An exposed tryptophan on a helix is the most distinctive feature of this binding site, a broad aromatic surface beside charged neighbours. The target is a bacterial DUF433 domain-containing protein, and the binder is an antibody Fv, a heavy and a light variable domain. No design described here has been made or tested; the structures and the binding effects are all computed predictions.

Target sequence: MSTERFQPTEHPHVDKILGASGIWQAVIKGTYVRVWALVGCHKRGMDEWEILRGFPTITAAQLCDALSYYNDHKDEIEAFIEKNERAYDGLLNEEQEVKT

Starting design, heavy and light chains: VH: QVQLVQSGAEVRKPGASVKVSCKASGDSLYYYSISWVRQAPGQGLEWMGSIIIFTRTTAYAQKFQGRVTITADESTSTAYMELSSLRSEDTAIYYCARATVKSLRFGSWGKGTLVTVSS VL: DIQMTQSPSTLSASIGDRVTITCRASEGIRNYLAWYQQKPGKAPKLLIYKASKLQSGAPSRFSGSGSGTDFTLTISSLQPDDFATYYCQQVYNYPLTFGGGTKLEIK

Predicted complex (target, then binder):
């Protein structure tokens, strides 16, 4: 039962986790909330309050640190966002009604 | 488009536990919020708790804290609700519902699972 | 916990009437309110989300309004199919509480 591994980063609220796929991902320390999920939601127009309500295990300080991590690691996080585009169907509300 | 298929009716004695399943077909549960809502005979709707499978995050109504456990199996697109230390007051229909994380609008509902607790 | 108070608990109306049902939150919930219709023996069905947005597939005679603490569901011209119980739910903060319901009876 094991065998998720964690490494700290230079960001105090962000760790890396090694999953079964062999790929390291940035997460909020102490959680499985991926930095790319938070960043992608923010870029897609979820405000800070909506994100914190939707991910109730994280704090405002942790969210800010995730956004800061993104600014230091843009290529890494953008690659995960692109790879996981389908995730945002579930994370975000589809509020695009036909305008008439 | 998604159908939420729930397990069949259950009968239990007081003090026992019950586990109800909710399986998605036609779409995934992984990136969504899945809630459990119950309704006792002749009564209103009562939110019990939720899970986001992707983040392994759960939330529970305080009334059920310690008695309810919500879990999921990503590989089978199935969420579960287990209620322990059953009482006659727990006789109800138990629904699962799927929502997006942003809106938490429950647009898809299972048909419900009747759980009857009797001596 | 945010308490949701619906009124009236029971409403009798005739086909063709304009019907309003109200829901009051014990604290501000912005527009994070949903309305559901439930018929006997069936799961609830989402009608309105974010206080005023009509769910896809819901009849256009249903509309919602309000923000903050006071919300209404309106049926512009009551149809026989609208005989049901209606619930509001706040989705502003956990726990995601429902109102007590309004049973709509057709005269």
């Amino acid at each position: 039962m094991s065998t998720e591994r964690f490494q700290p980063t230079e960001h105090p609220h962000v760790d890396k986790i090694l999953g079964a796929s062999g790929i390291w991902q940035a997460v909020i320390k102490g959680t499985y909330v991926r930095v790319w999920a938070l960043v992608g939601c923010h870029k897609r127009g979820m405000d800070e309050w909506e994100i914190l309500r939707g991910f109730p295990t994280i704090t405002a300080a942790q969210l800010c640190d995730a956004l800061s991590y993104y600014n230091d690691h843009k290529d890494e996080i953008e690659a995960f966002i692109e790879k996981n585009e389908r995730a945002y169907d579930g994370l975000l509300n589809e509020e695009q009604e036909v305008k008439t | 488009q998604v159908q939420l298929v729930q397990s069949g009716a259950e009968v239990r004695k007081p003090g026992a536990s019950v586990k109800v399943s909710c399986k998605a077909s036609g779409d995934s549960l992984y990136y969504y919020s899945i809630s459990w809502v119950r309704q006792a005979p002749g009564q209103g709707l009562e939110w019990m708790g939720s899970i986001i499978i992707f983040t392994r995050t759960t939330a529970y109504a305080q009334k059920f804290q310690g008695r309810v456990t919500i879990t999921a199996d990503e590989s089978t697109s199935t969420a579960y609700m287990e209620l322990s230390s059953l009482r006659s007051e727990d006789t109800a229909i138990y629904y699962c519902a799927r929502a997006t994380v942003k809106s938490l609008r429950f647009g898809s509902w299972g048909k419900g699972t009747l759980v009857t607790v009797s001596s | 916990d945010i308490q949701m108070t619906q009124s009236p608990s029971t409403l009798s109306a005739s086909i063709g009437d304009r019907v309003t049902i109200t829901c009051r939150a014990s604290e501000g919930i912005r527009n994070y309110l949903a309305w559901y219709q439930q018929k006997p023996g069936k799961a609830p069905k989402l009608l309105i989300y974010k206080a005023s947005k009509l769910q896809s597939g819901a009849p256009s005679r249903f509309s919602g309004s309000g923000s903050g603490t006071d919300f209404t569901l309106t049926i512009s011209s009551l149809q026989p199919d609208d005989f049901a119980t209606y619930y509001c739910q706040q989705v502003y903060n956990y726990p995601l509480t429902f109102g007590g319901g309004t049973k709509l009876e057709i005269k």

Residues are numbered sequentially along each chain shown. The tryptophan is the target's W49, and in the starting model light-chain R30, Y32 and Y92 lie against it. The heavy chain covers the rest of the site: its CDR-H2 reaches the target's R34, W36 and A37 and the loop from F55 to T57, while its CDR-H3 runs along G90 and L91. Each trial below is compared with the running best, which at first is the starting design.

## Trial 1: heavy-chain Y32I and F54L

Heavy-chain Y32, in CDR-H1, lay against the target's G90. Heavy-chain F54, in CDR-H2, covered R34, W36 and A37, and its backbone hydrogen-bonded R34. With both swaps, predicted affinity was much lower, and the running best stayed as it was. I32 had no lasting contact, L54 only grazed the target's Y32 and R34, and the whole pose moved. The likely reason is the loss of two aromatic rings, though the pair can't be separated here.

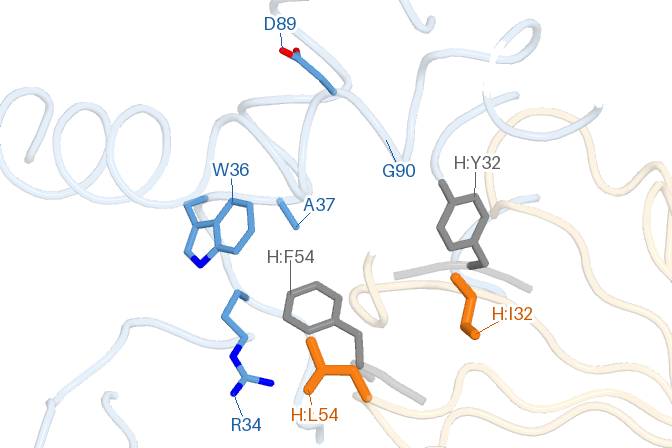
Close-up of heavy-chain F54L and Y32I near the target's R34, W36, A37, D89 and G90, with old side chains gray, new ones orange and target residues blue. Here and below, any dashes link polar atoms that lie close in one sampled model; the text counts only contacts that most of the models share.

## Trial 2: light-chain Y49L

Light-chain Y49 is a framework residue at the edge of the interface, where it made only slight contact with the target's E94. With leucine there, predicted affinity was higher, and the swap was carried forward into a new running best. L49 now rested against E97. That one added contact may have helped, but it is a thin explanation.

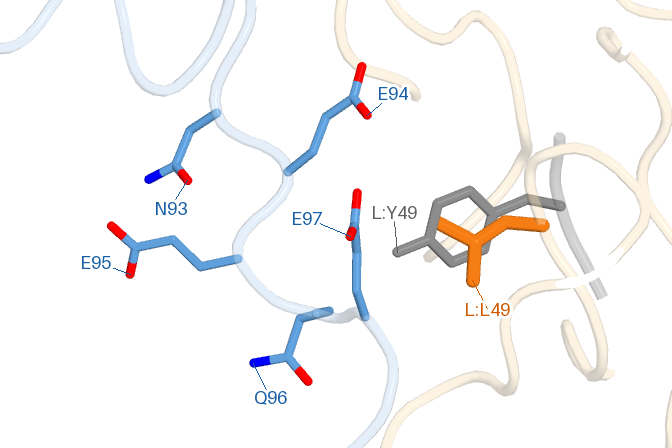
Close-up of light-chain Y49L near the target's N93, E94, E95, Q96 and E97.

## Trial 3: heavy-chain F54R

This swap changed F54 alone, replacing the ring over R34, W36 and A37 with a long, positively charged side chain. Predicted affinity fell a long way, and the swap was dropped. R54 kept no lasting contact with the target, and heavy-chain V101 lost its touch on F55 and its backbone hydrogen bond with L91. Arginine cannot replace the flat, greasy ring, and its charge probably sits poorly near the target's own R34.

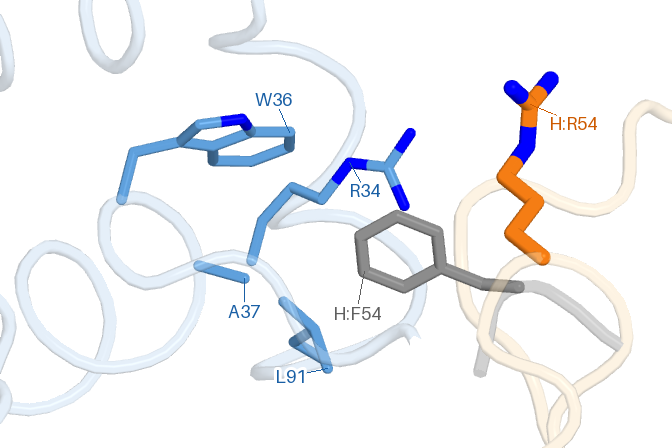
Close-up of heavy-chain F54R near the target's R34, W36, A37 and L91.

## Trial 4: heavy-chain Y30D and T57S

Heavy-chain Y30, in CDR-H1, only brushed the target's R34. Heavy-chain T57, in CDR-H2, rested on the target's P56 and T57. Predicted affinity was much lower for the pair, so neither swap was kept. D30 made no lasting contact, while S57 stayed against the target's T57 and gained a hydrogen bond to it. The more telling change was nearby: heavy-chain F54 lost W36 and A37, which probably cost more than the new bond gave.

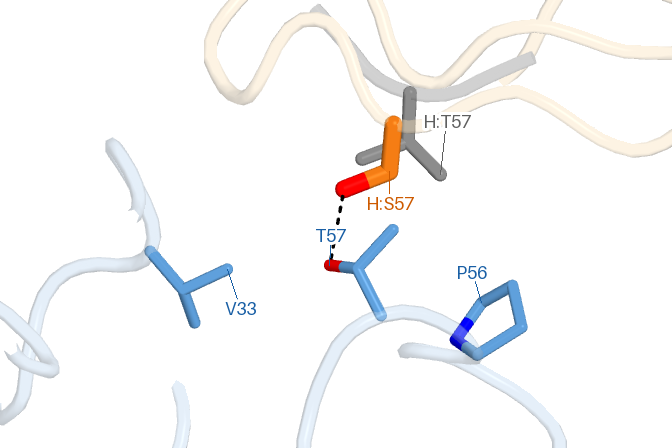
Close-up of heavy-chain T57S near the target's V33, P56 and T57.

## Trial 5: heavy-chain A99S and R105I

Both residues are in CDR-H3. A99 barely met the target's G90, while R105 formed a salt bridge with E94. Together the swaps gave higher predicted affinity, and both were carried forward. S99 behaved much like A99, and I105 had no lasting contact, so the salt bridge was gone. In its place, the backbones of heavy-chain S103 and light-chain Y92 each hydrogen-bonded R53. Those two bonds may have repaid the loss, but the trial cannot say which swap mattered.

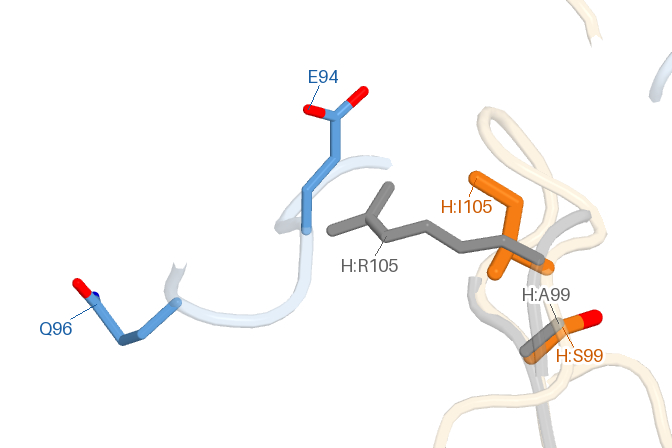
Close-up of heavy-chain R105I and A99S near the target's E94 and Q96.

## Trial 6: heavy-chain T100S and L104G

Heavy-chain T100, in CDR-H3, touched the target's G90, L92 and N93; L104, in the same loop, lay against R53. This pair had lower predicted affinity than the running best, which did not change. The S100 side chain hydrogen-bonded the backbone of N93 but no longer reached G90 or L92, and G104 hardly met R53. Both swaps remove bulk, and the lost contact is the likely cost.

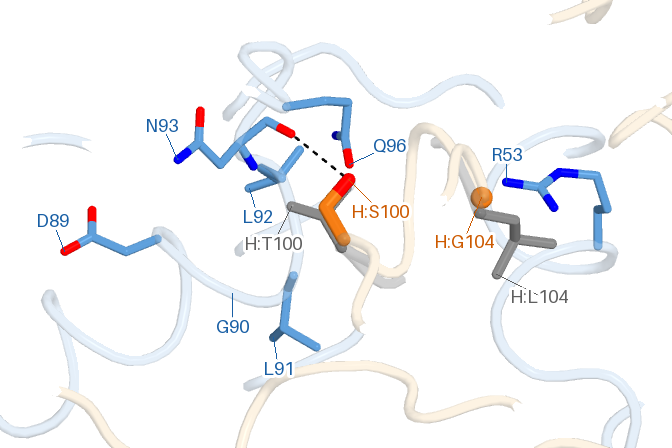
Close-up of heavy-chain T100S and L104G near the target's R53, D89, G90, L91, L92, N93 and Q96.

## Trial 7: heavy-chain T100K and S108H

The same T100 was swapped again, this time with heavy-chain S108, a CDR-H3 residue that only skimmed the target's E95. Again predicted affinity came out lower, and both swaps were left behind. The K100 side chain hydrogen-bonded the backbone of D89 and kept G90 and N93, but lost L92, as S100 had. H108 met E95 no better than serine did. Losing L92 may be part of the reason, though the two swaps were not tested apart.

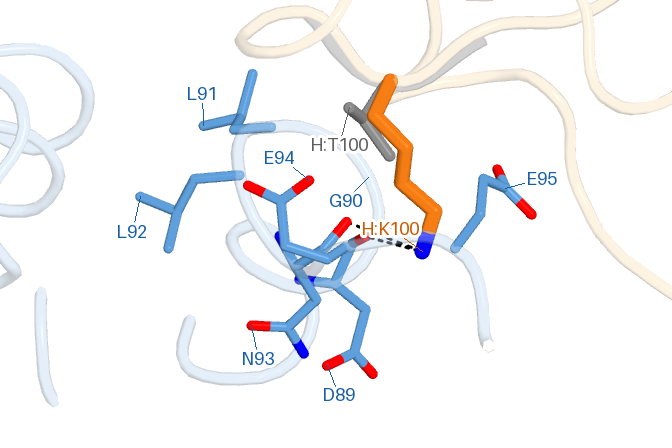
Close-up of heavy-chain T100K near the target's D89, G90, L91, L92, N93, E94 and E95.

## Trial 8: heavy-chain I52L and light-chain S56N

Heavy-chain I52, in CDR-H2, made faint contact with the target's G54. Light-chain S56, in CDR-L2, rested on Q96. Predicted affinity was about the same, and the running best was kept. L52 now lay against F55, but N56 swapped its hold on Q96 for weak touches on V98 and K99, and heavy-chain T57 came off P56. The gains and losses may simply have balanced.

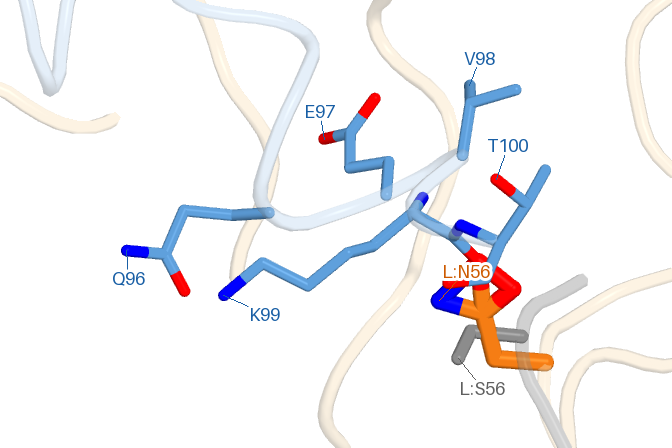
Close-up of light-chain S56N near the target's Q96, E97, V98, K99 and T100.

## Trial 9: heavy-chain Y30E and T57N

Heavy-chain Y30 still only brushed R34, and T57 still sat on the target's P56 and T57. The result was a large drop in predicted affinity, and neither swap was adopted. N57 actually made more contacts than threonine, reaching F55 and hydrogen-bonding the target's T57, while E30 barely met A87. But heavy-chain F54 lost its backbone bond to R34 and its contact with A37. As with Y30D and T57S, disturbing F54 is the likeliest cost.

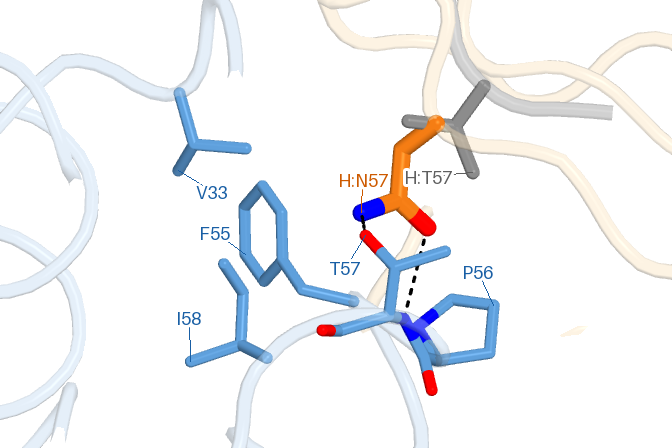
Close-up of heavy-chain T57N near the target's V33, F55, P56, T57 and I58.

## Trial 10: heavy-chain F54D and light-chain L49S

In the running best, heavy-chain F54 covered R34, A37 and L91, and light-chain L49 rested on E97. Putting aspartate and serine in their places gave much lower predicted affinity, and both were rejected. Neither new residue held a lasting contact, and heavy-chain Y32 and T100 also came away from G90. Aspartate is small and charged, a poor stand-in for a ring on a greasy surface. The share owed to L49S is unknown.

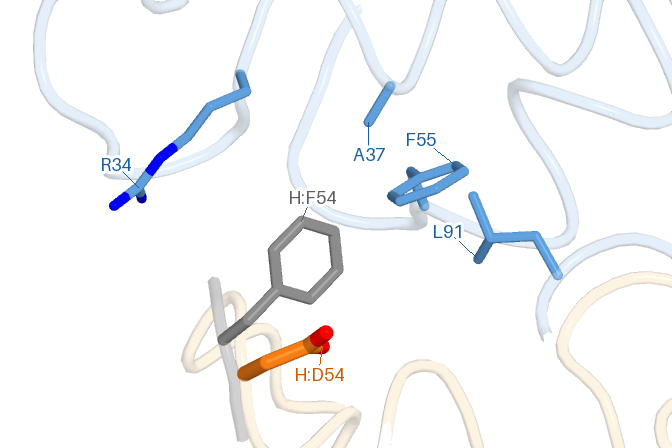
Close-up of heavy-chain F54D near the target's R34, A37, F55 and L91.

## Trial 11: heavy-chain I52Y and R56Y

Heavy-chain I52 barely met G54. Its CDR-H2 neighbour R56 made a salt bridge with the target's E4 and a hydrogen bond to the target's Y32. Predicted affinity was far lower with two tyrosines, and the running best stood. Y52 gained F55 and L91, and Y56 still lay against the target's Y32, but the salt bridge was gone, as were both backbone bonds to R53. Tyrosine has no positive charge to offer E4, which probably accounts for part of the drop.

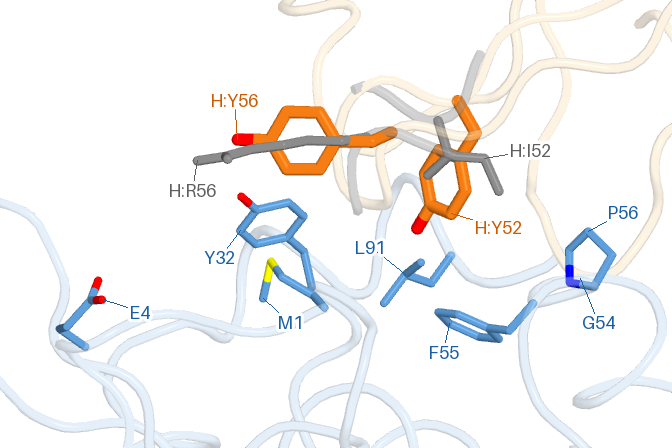
Close-up of heavy-chain R56Y and I52Y near the target's M1, E4, Y32, G54, F55, P56 and L91.

## Trial 12: heavy-chain K102F and L104F

Heavy-chain K102, in CDR-H3, rested on the target's M46 and L92, with backbone hydrogen bonds to R53 and L91. L104 lay against R53. Phenylalanine at both positions lowered predicted affinity, and neither was kept. Yet F102 touched far more of the target, including C41, E50, I51 and F55, and kept its backbone bonds, while F104 added G54. Contacts alone don't explain the result; the loss of lysine's positive charge is one possibility.

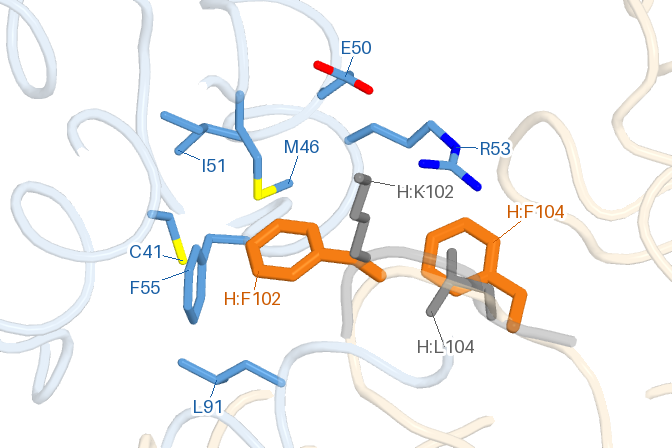
Close-up of heavy-chain K102F and L104F near the target's C41, M46, E50, I51, R53, F55 and L91.

## Trial 13: heavy-chain K102L

Here K102 was swapped alone, again from its place on M46 and L92. Predicted affinity was lower, and lysine stayed. L102 also gained contacts, with C41, G54, F55 and L91, but heavy-chain Y32 lost D89 and L104 came off R53. As with phenylalanine, greasy contact did not make up for the change, which again fits a role for the lysine's charge.

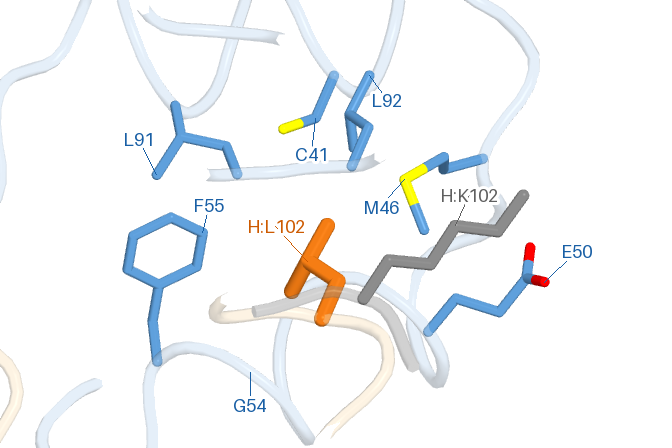
Close-up of heavy-chain K102L near the target's C41, M46, E50, G54, F55, L91 and L92.

## Trial 14: light-chain R30L and L49Y

Light-chain R30, in CDR-L1, lay against W49, and L49 rested on E97. The second swap put back the tyrosine of the starting design. Predicted affinity was higher, and both swaps were carried into a new running best. This came despite thinner direct contact: L30 had no lasting hold, and Y49 only skimmed V98. Heavy-chain S103 did gain E94, but the contacts don't really explain the improvement.

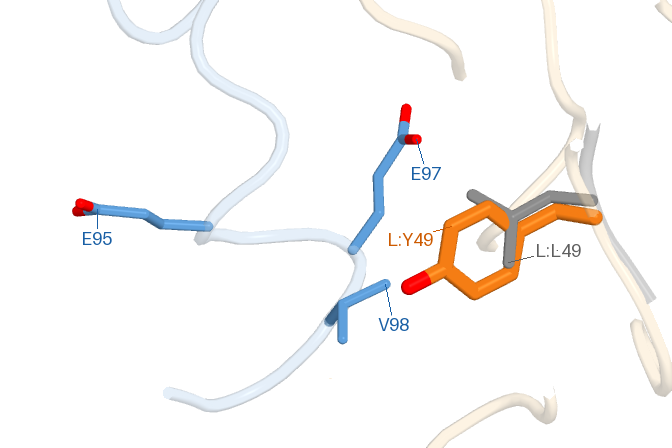
Close-up of light-chain L49Y near the target's E95, E97 and V98.

## Trial 15: heavy-chain Y32E and T55Y

Heavy-chain Y32 touched D89 and G90, and T55, in CDR-H2, rested on V33. Predicted affinity dropped steeply with this pair, and the running best was unchanged. Y55 spread over the target's Y32, V33, R34 and F55, but E32 made no lasting contact, and heavy-chain F54 lost R34, W36 and A37. Losing the ring at position 32, as in Y32I, probably hurt, with the displaced F54 adding to it.

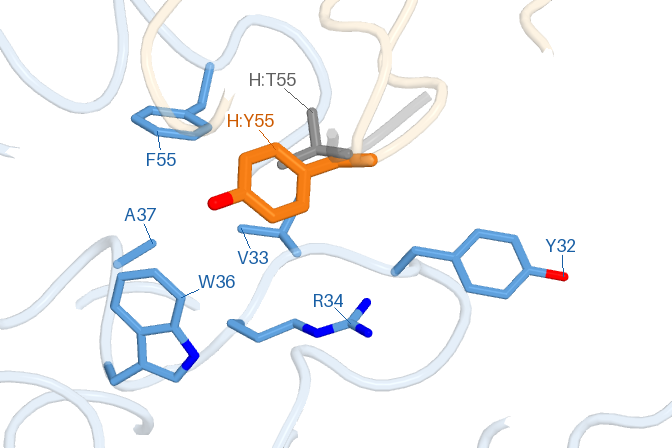
Close-up of heavy-chain T55Y near the target's Y32, V33, R34, W36, A37 and F55.

## Trial 16: heavy-chain Y31R and F54P

Heavy-chain Y31, in CDR-H1, lay on A87, while F54 held R34, W36 and A37. Predicted affinity was much lower, and neither swap was taken up. The model gave no placement reliable enough to read new contacts from. Loss of the ring at position 54 fits the earlier trials there, but Y31R may have contributed too.

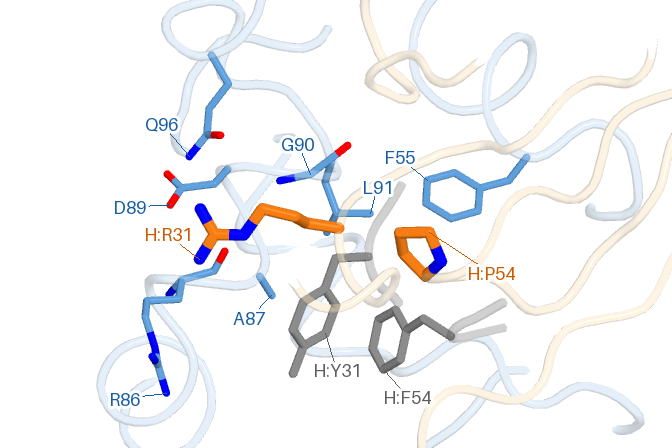
Close-up of heavy-chain F54P and Y31R, laid onto the earlier design's pose, near the target's F55, R86, A87, D89, G90, L91 and Q96.

## The best design

The running best after Trial 14 was the overall best, with much higher predicted affinity than the start. It differs by heavy-chain A99S and R105I and light-chain R30L; light-chain position 49 is back to tyrosine.

Final design, heavy and light chains: VH: QVQLVQSGAEVRKPGASVKVSCKASGDSLYYYSISWVRQAPGQGLEWMGSIIIFTRTTAYAQKFQGRVTITADESTSTAYMELSSLRSEDTAIYYCARSTVKSLIFGSWGKGTLVTVSS VL: DIQMTQSPSTLSASIGDRVTITCRASEGILNYLAWYQQKPGKAPKLLIYKASKLQSGAPSRFSGSGSGTDFTLTISSLQPDDFATYYCQQVYNYPLTFGGGTKLEIK

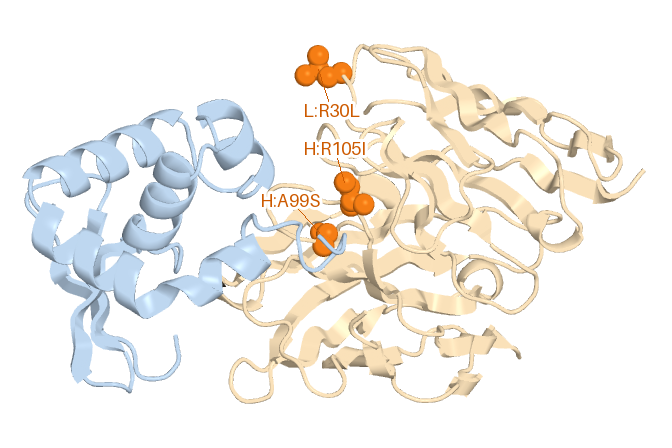
The whole final complex, with the target pale blue, the binder pale orange and the side chains that differ from the start shown as orange spheres.

## What this target wants from a binder

The predictions favor, above all, an aromatic ring at heavy-chain position 54, lying over the target's R34, W36 and A37. Leucine, arginine, aspartate and proline all did much worse there, and arginine did so alone. Swaps at heavy-chain 30 with 57, and 32 with 55, also went badly when F54 lost part of its hold, so its neighbours are best changed with care.

Lysine is favored at heavy-chain 102, beside M46 and L92: leucine alone was worse, and phenylalanine was worse alongside L104F, even with more contacts. Extra greasy contact is not a dependable guide here.

Other preferences are less certain because the swaps came in pairs. They lean toward tyrosine at heavy-chain 32 near G90, arginine at 56 to pair with E4, threonine at 100 to reach L92, and leucine at 104 against R53. Heavy-chain 52 tolerated leucine, at least alongside light-chain S56N.

The edge facing E94 and E97 looks more forgiving. Heavy-chain R105 gave up its salt bridge in a swap pair that improved the prediction, and in the final model light-chain K50 pairs with E94 instead. Light-chain 49 improved on going to leucine, then improved again on returning to tyrosine with R30L, so no single side chain is clearly preferred there. The safest reading is to protect the ring at 54 and the lysine at 102, and to explore around the rim.